The target is a DUF2188 domain-containing protein from Halieaceae.

Target sequence: MTDVYVVRNQLGHYWGKGKAWADGSDPRSVARFRHEDEAVNTLFELSSRDIELRGEVLAVTLSERGEPQVTPSDHPLPQEPEEDDEDAAAASGEDALSS

Starting minibinder sequence: SILKELKKLLDDIIKNGKTPKENLKFLQDIQDLADNASKKDLKKYYKIVKKVLKKVKKNRKVLKAVLKIVKKRINQ

Backbone model:
């Protein structure tokens, strides 16, 4: 039984692998961190950029498939598709927990 | 007062080395207090933090994040 860390905002959305918030309906889209301090540092950086962000770091258990067991949010995601004109720098720490 | 509480938080972060968790908690406490602070008090706090940032060698990243948050709140 292995715990990983995820970042959740005030709407119940999770910080995703694509550098965007996800509602948690697909656990594979949720960025996961092996070490708590990685997730904490990520939330710190997100919070410094978005003054409305009120987030938390959560420890969650991986499923049998190695997916983070997160609770999907009923709160809808923003409608606008994210424009992808920047390099997609890796913000995920998930590789540390490959199974 | 809110400004007084903001100053207490600043003093604490200056005096102590902080873990990533403590830095996050500090930033979140600043955000919560700033939500309810007047623009006049936020402008005073901004100047205080800028002055401190000129003098310290540690915690500079945290203090810069505070300046960003306070400045954005003033400009709302």
């Amino acid at each position: 039984m292995t715990d990983v860390y995820v970042v959740r905002n005030q709407l119940g959305h999770y910080w995703g692998k694509g550098k965007a918030w996800a509602d948690g309906s697909d656990p594979r889209s949720v960025a996961r961190f092996r070490h708590e301090d990685e997730a904490v540092n990520t939330l710190f950086e997100l919070s410094s950029r978005d003054i409305e962000l009120r987030g938390e770091v959560l420890a969650v258990t991986l499923s049998e498939r190695g997916e983070p067991q997160v609770t999907p949010s009923d709160h809808p995601l923003p409608q606008e598709p994210e424009e992808d004109d920047e390099d997609a720098a890796a913000a995920s720490g998930e590789d540390a927990l490959s199974s | 007062s809110i400004l007084k509480e903001l100053k207490k938080l600043l003093d604490d972060i200056i005096k102590n080395g902080k873990t990533p968790k403590e830095n996050l908690k500090f930033l979140q406490d600043i955000q919560d207090l700033a939500d309810n602070a007047s623009k006049k008090d936020l402008k005073k706090y901004y100047k205080i933090v800028k002055k401190v940032l000129k003098k310290v060698k540690k915690n500079r990243k945290v203090l810069k994040a505070v300046l960003k948050i306070v400045k954005k709140r003033i400009n709302q």

All structures and binding effects described here were predicted computationally, and none was measured.

## Mutant 1: Q31N

Predicted affinity rose with Q31N. In the binder's second helix, Q31 had hydrogen-bonded to the backbone of target S47 and rested against R54. The shorter asparagine bonded instead to the backbone of target I51 and packed against that residue, suggesting a better fit to this loop. Binder R73 also gained a bond to the I51 backbone, while binder K72 lost its bond to that of target R49. This became the working design.

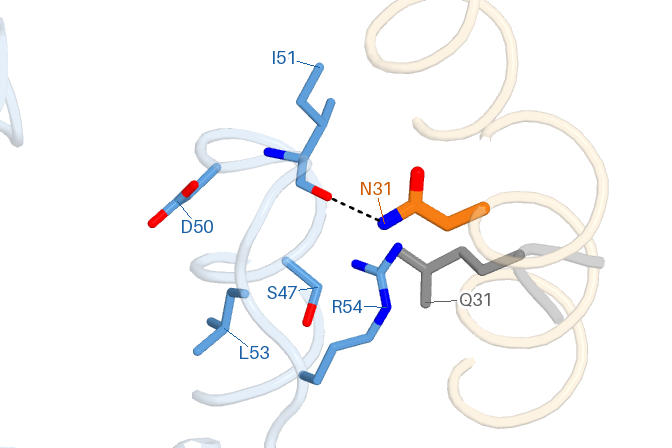
Q31N beside target S47, D50, I51, L53 and R54, with the old side chain gray, the new one orange and target residues blue. Each close-up shows one of several predicted models, with close polar atoms joined by dashes; only those that persist from model to model count as bonds in the text.

## Mutant 2: D35E + K61R

D35E + K61R was predicted to stabilize the complex. Binder E35, in helix 2, kept the salt bridge to target R54, though it came near the like-charged E52. Binder R61, in helix 4, lay against target F44 and paired with E45, as the lysine had. These contacts did not explain the gain or assign it to either change. Both were carried forward.

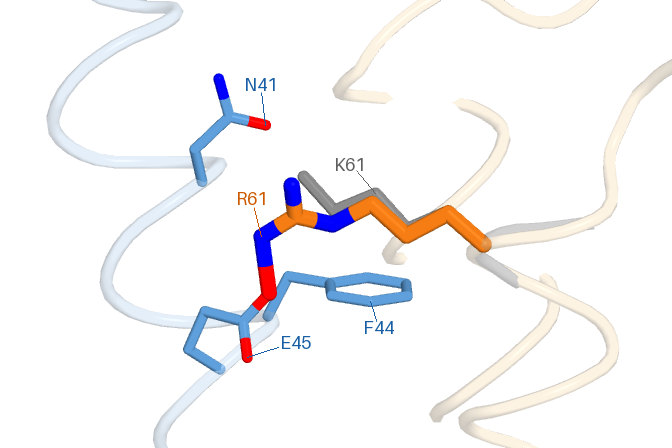
K61R with target N41, F44 and E45.

## Mutant 3: K64R + I69V + K72M

The combination K64R + I69V + K72M was predicted to be neutral. All lay in binder helix 4, where position 64 had no lasting contact with the target. V69 still touched target I51 but no longer reached S48, and M72 covered target R49 and I51 as lysine had, so its charge appeared dispensable. The working design was unchanged.

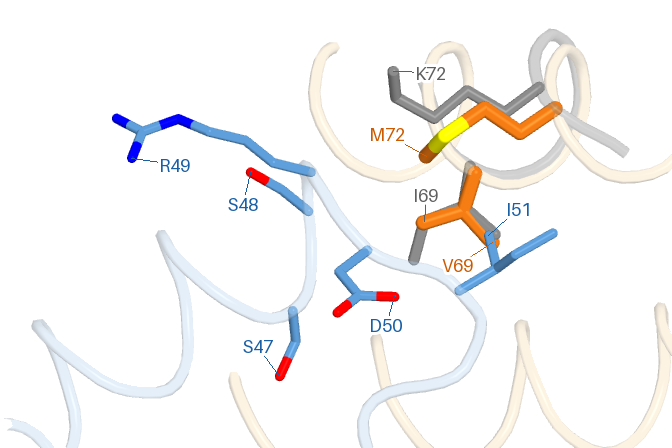
K72M and I69V with target S47, S48, R49, D50 and I51.

## Mutant 4: N31K

With N31K, predicted affinity fell. The binder lysine gave up asparagine's bond to the target I51 backbone and bonded to S47 and the backbones of D50 and L53. It also brought a positive charge close to target R54, and binder L24 lost contact with target F44. Repulsion and disturbed packing may have outweighed the new hydrogen bonds. N31 stayed.

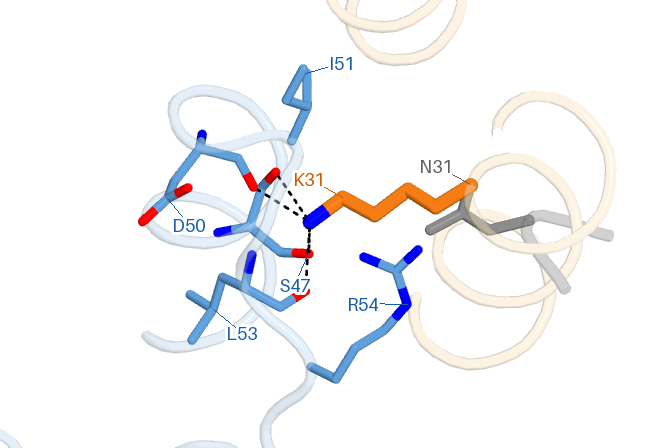
N31K among target S47, D50, I51, L53 and R54.

## Mutant 5: I69V

On its own, I69V was predicted to be harmless. This time the binder valine reached both target S48 and I51, just as isoleucine did, and binder Q76 picked up a hydrogen bond to target E52. The smaller branched side chain seemed sufficient here, but offered no advantage and was not adopted.

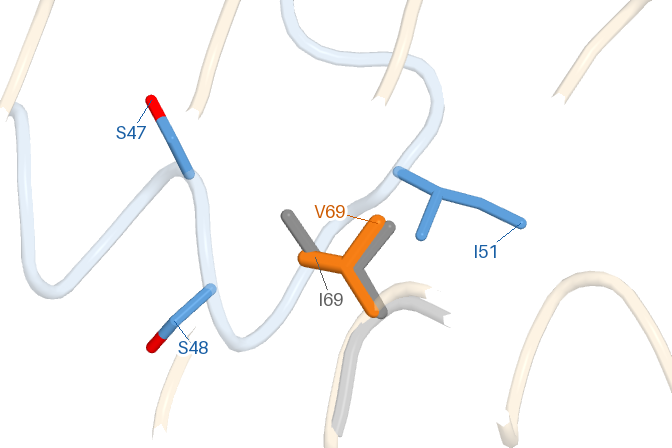
I69V with target S47, S48 and I51, the old binder superimposed on the new pose.

## Mutant 6: K44R + K68R

K44R + K68R left predicted affinity about where it was. Binder position 44, in helix 3, stayed clear of the target. In helix 4, K68 had leaned on target S48, whereas arginine hydrogen-bonded to it and lay against the positively charged R49. The bond and the repulsion may have offset each other. Neither change was kept.

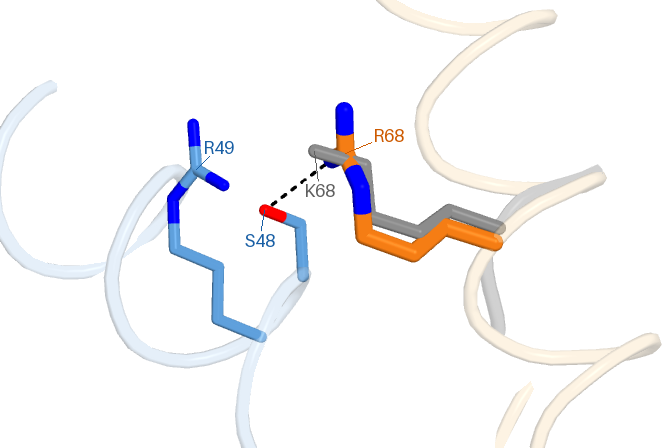
K68R beside target S48 and R49.

## Mutant 7: K21N + L24R + L27E

K21N + L24R + L27E was predicted to be severely deleterious. The mutant could not be placed reliably on the target, so only the old contacts offered clues. Binder K21 had formed a salt bridge with target E36, L24 had covered target V40, L43 and F44, and L27 had sat on F44, S47 and S48. Putting charges on this largely nonpolar surface was a likely cause, though the changes could not be separated. The mutant was dropped.

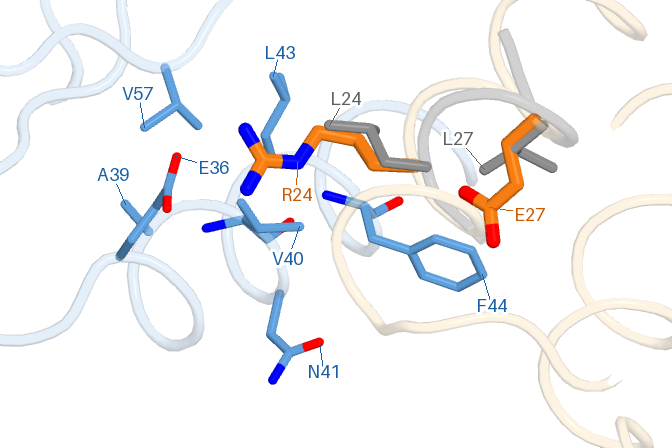
L24R and L27E superimposed on the earlier design's pose, with target E36, A39, V40, N41, L43, F44 and V57.

## Mutant 8: Q28D + K72E + R73E

Predicted affinity fell steeply with Q28D + K72E + R73E, and no trustworthy binding arrangement emerged. Binder Q28 had bonded to the backbone of target G55, K72 had lain on target R49 and I51, and R73 had both packed against I51 and bonded to its backbone. Carboxylates cannot normally donate hydrogen bonds, and target D50 and E52 may have repelled them. None of these changes was retained.

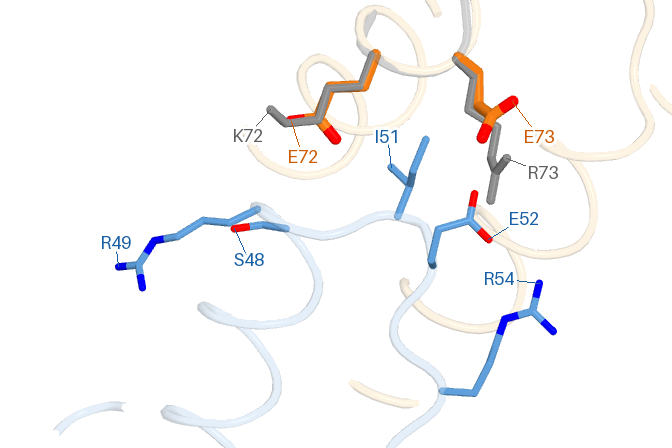
R73E and K72E superimposed on the earlier design's pose, with target S48, R49, I51, E52 and R54.

## Mutant 9: L27H

L27H was predicted to be harmful. The histidine kept leucine's contacts with target F44 and S47 but not S48. The effect spread, as binder I69 came away from target S48 and I51, and binder N31 stopped packing against I51. A flat, polar ring probably fitted this spot less well than leucine, which remained in the working design.

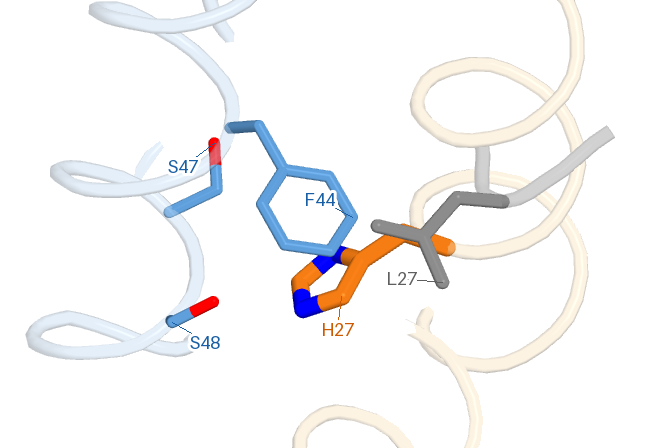
L27H against target F44, S47 and S48.

## Mutant 10: K21R + L27R + R61K

K21R + L27R + R61K was predicted to destabilize the complex greatly. Binder R21 kept the salt bridge to target E36 and added a bond to the V57 backbone. Binder K61 traded target F44 and E45 for a bond to N41. R27 hydrogen-bonded to target S48 and the F44 backbone, but binder N31 and I69 lost the same packing as with histidine. That resemblance pointed to position 27, without isolating it. The mutant was set aside.

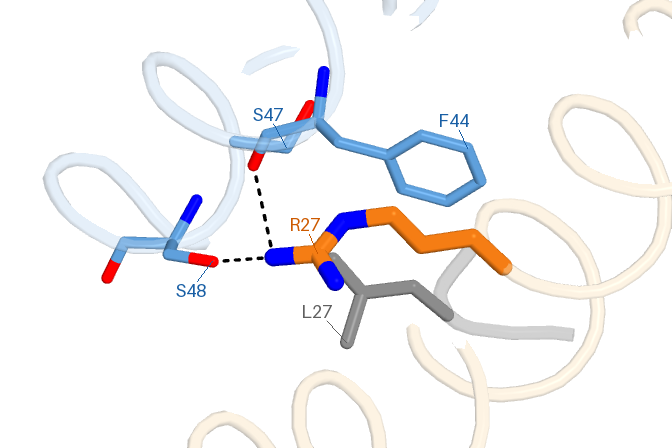
L27R against target F44, S47 and S48.

## Mutant 11: L27W + A65W

A large drop in predicted affinity followed L27W + A65W. Binder A65, in helix 4, had touched only target F44; tryptophan extended over S47 and S48 too, while W27 lost S48. Binder N31, R61 and I69 lost packing against target I51, F44 and S48, respectively. The bulky rings probably crowded the same patch and displaced their neighbors, so hydrophobicity alone seemed insufficient. Neither was kept.

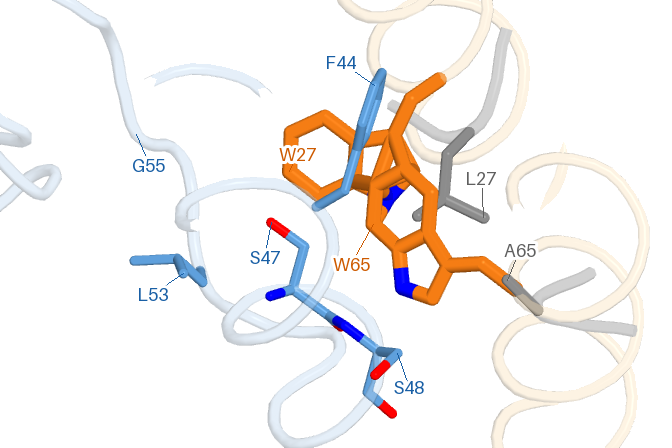
L27W and A65W with target F44, S47, S48, L53 and G55.

## Mutant 12: G17A + L33V + K72M

G17A + L33V + K72M was predicted to be beneficial. Binder positions 17, in a loop, and 33, in helix 2, made no persistent target contact before or after. M72 took over the lysine's packing on target R49 and I51, plausibly helped by having no charge beside the arginine. Binder E35 was no longer near target E52, though binder K68 now approached target R49. Since K72M had also appeared in neutral mutant 3, the source of the gain remained uncertain. All three changes entered the working design.

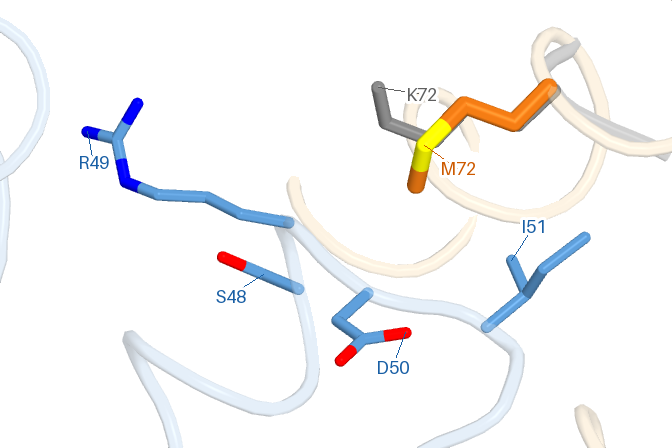
K72M with target S48, R49, D50 and I51.

## Mutant 13: K21R + R61S + V62I

Predicted affinity held steady with K21R + R61S + V62I. Binder R21 preserved the salt bridge to target E36 and the contact with V40, and I62 sat on target F44 as valine had. S61 only grazed F44 and lost the arginine's links to target N41 and E45, suggesting that these mattered little. The working design stayed the same.

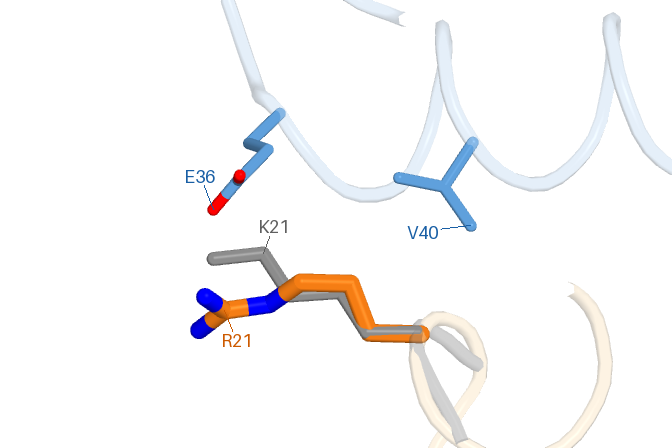
K21R with target E36 and V40.

## Mutant 14: R61K + K68R + I69V

R61K + K68R + I69V was predicted neither to stabilize nor to destabilize the complex. Binder K61 held on to target F44 and E45 but lost the bond to N41. R68 gained a bond to target S48 while remaining near R49, and V69 kept its hold on target S48 and I51. These conservative changes largely preserved the interface and were not carried forward.

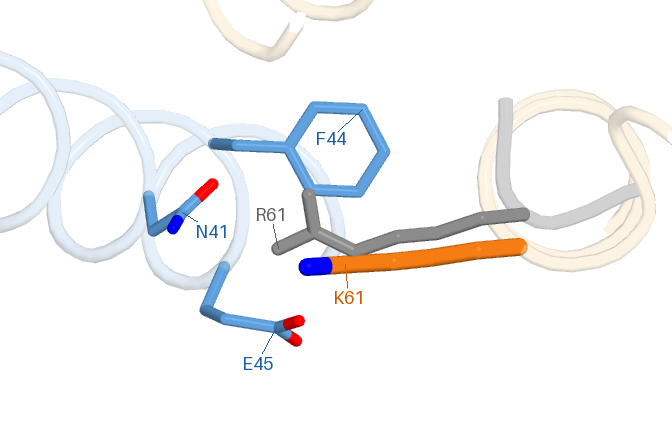
R61K with target N41, F44 and E45.

## Mutant 15: P20R + A65V + Q76E

P20R + A65V + Q76E was predicted to be very harmful, and the model found no convincing way to seat the mutant. Binder P20, early in helix 2, had rested on target D37 and V40, A65 on target F44, and the terminal Q76 on target I51. Larger side chains at 20 and 65 may not have fitted, and E76 added negative charge near an acidic loop, but no single cause could be identified. The mutant was discarded.

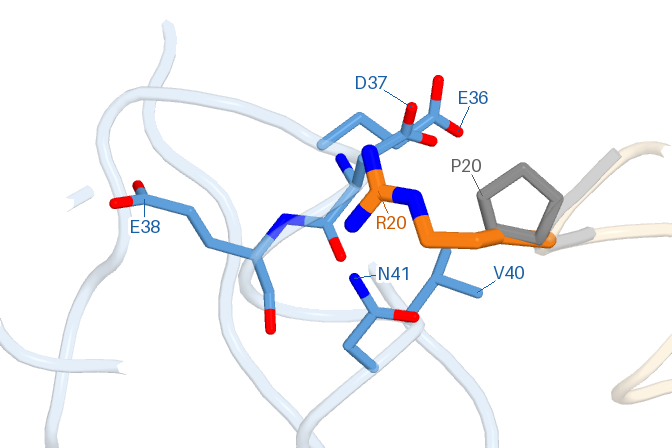
P20R superimposed on the earlier design's pose, with target E36, D37, E38, V40 and N41.

## Mutant 16: K21L + R73G

K21L + R73G sharply lowered predicted affinity. Binder L21 could not pair with target E36 and merely brushed V40. G73 lost the arginine's packing and backbone bond to target I51, and binder Q76 slipped off I51 as well. Glycine may also have loosened the end of helix 4. With opposite ends of the interface altered together, the share of each was unknown. K21 and R73 were retained.

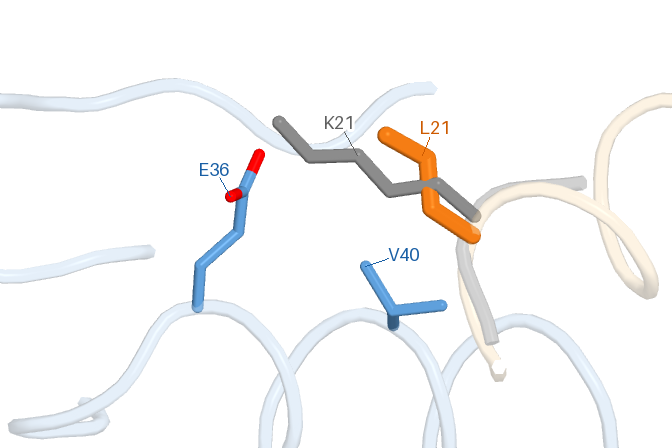
K21L with target E36 and V40.

## Mutant 17: D32Y + K68Q

The predicted effect of D32Y + K68Q was neutral. In binder helix 2, tyrosine replaced the salt bridge to target R54 with packing against that arginine. Q68 removed the like charge near target R49 and bonded to the S48 backbone. Both positions seemed tolerant of different chemistry, and the working design was left alone.

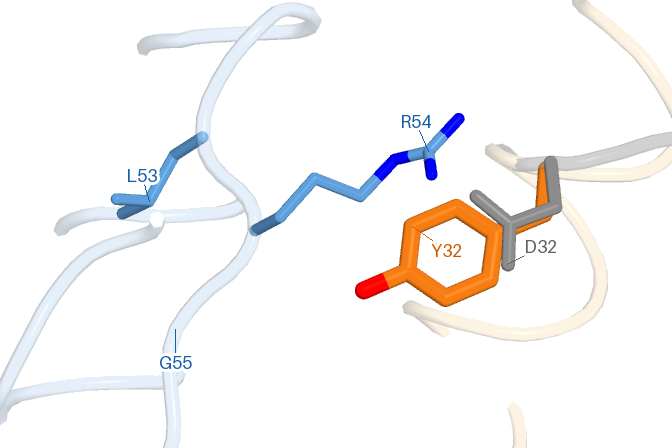
D32Y with target L53, R54 and G55.

## Mutant 18: R61E

Despite reversing a charge, R61E was predicted to be harmless. The binder glutamate lost the bond to target N41 and the salt bridge to E45, and scarcely reached F44. As with serine earlier, this suggested that position 61 contributed less than its contacts implied. R61 stayed.

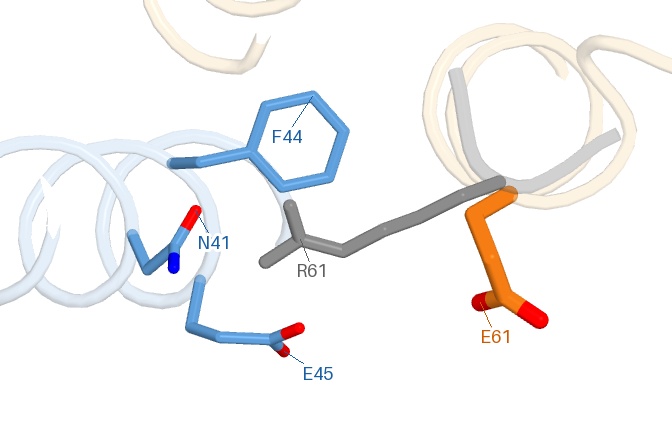
R61E with target N41, F44 and E45.

## Mutant 19: D32T

D32T made no appreciable difference to predicted affinity. The binder threonine lost the salt bridge to target R54 and formed no stable contact in its place. Binder E35 may have been partner enough for that arginine. The change was not adopted.

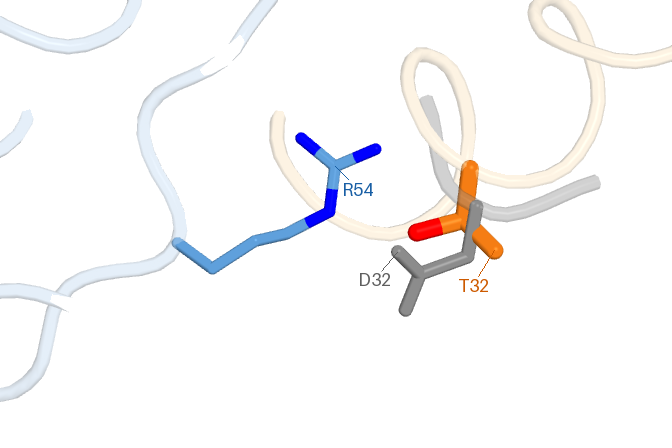
D32T near target R54.

## What the predictions favored

The best design was mutant 12, carrying G17A + Q31N + L33V + D35E + K61R + K72M. Its predicted affinity was far higher than that of the starting binder, and its interface was modelled with confidence.

Final sequence: SILKELKKLLDDIIKNAKTPKENLKFLQDINDVAENASKKDLKKYYKIVKKVLKKVKKNRRVLKAVLKIVKMRINQ

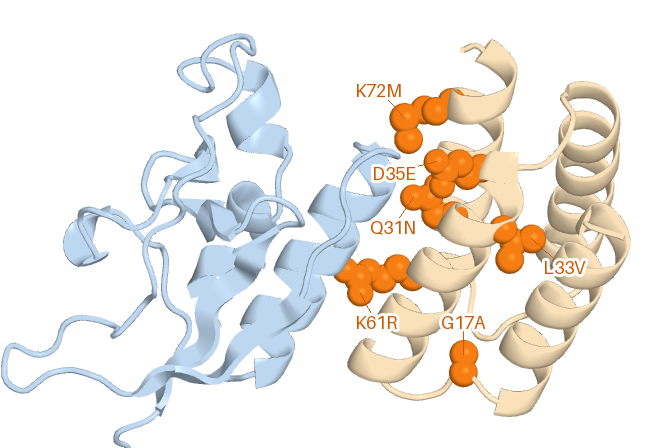
The final complex, with the target pale blue, the binder pale orange and side chains that differ from the start as orange spheres.

The predictions favored compact, mostly nonpolar side chains from binder helices 2 and 4 against the target helix bearing V40, L43 and F44. Leucine at binder position 27 had the most direct support. P20, L24 and A65 also looked worth preserving, although they were changed only in combinations. Valine or isoleucine served at 62 and 69.

At the target loop around I51, the predictions preferred asparagine at binder position 31, bonded to the backbone, over glutamine or lysine. Methionine or lysine suited 72. Grouped changes also argued for keeping Q28 and R73 as backbone hydrogen-bond donors, and lysine or arginine at 21 opposite target E36. Binder positions 32, 61 and 68 were permissive, and the salt bridges from 32 and 61 appeared optional.

The features to avoid, by these predictions, were charged or bulky residues over the target's F44 patch, lysine at binder position 31, clusters of acidic residues facing target D50 and E52, and losing the binder's contacts at 21 and 73 together.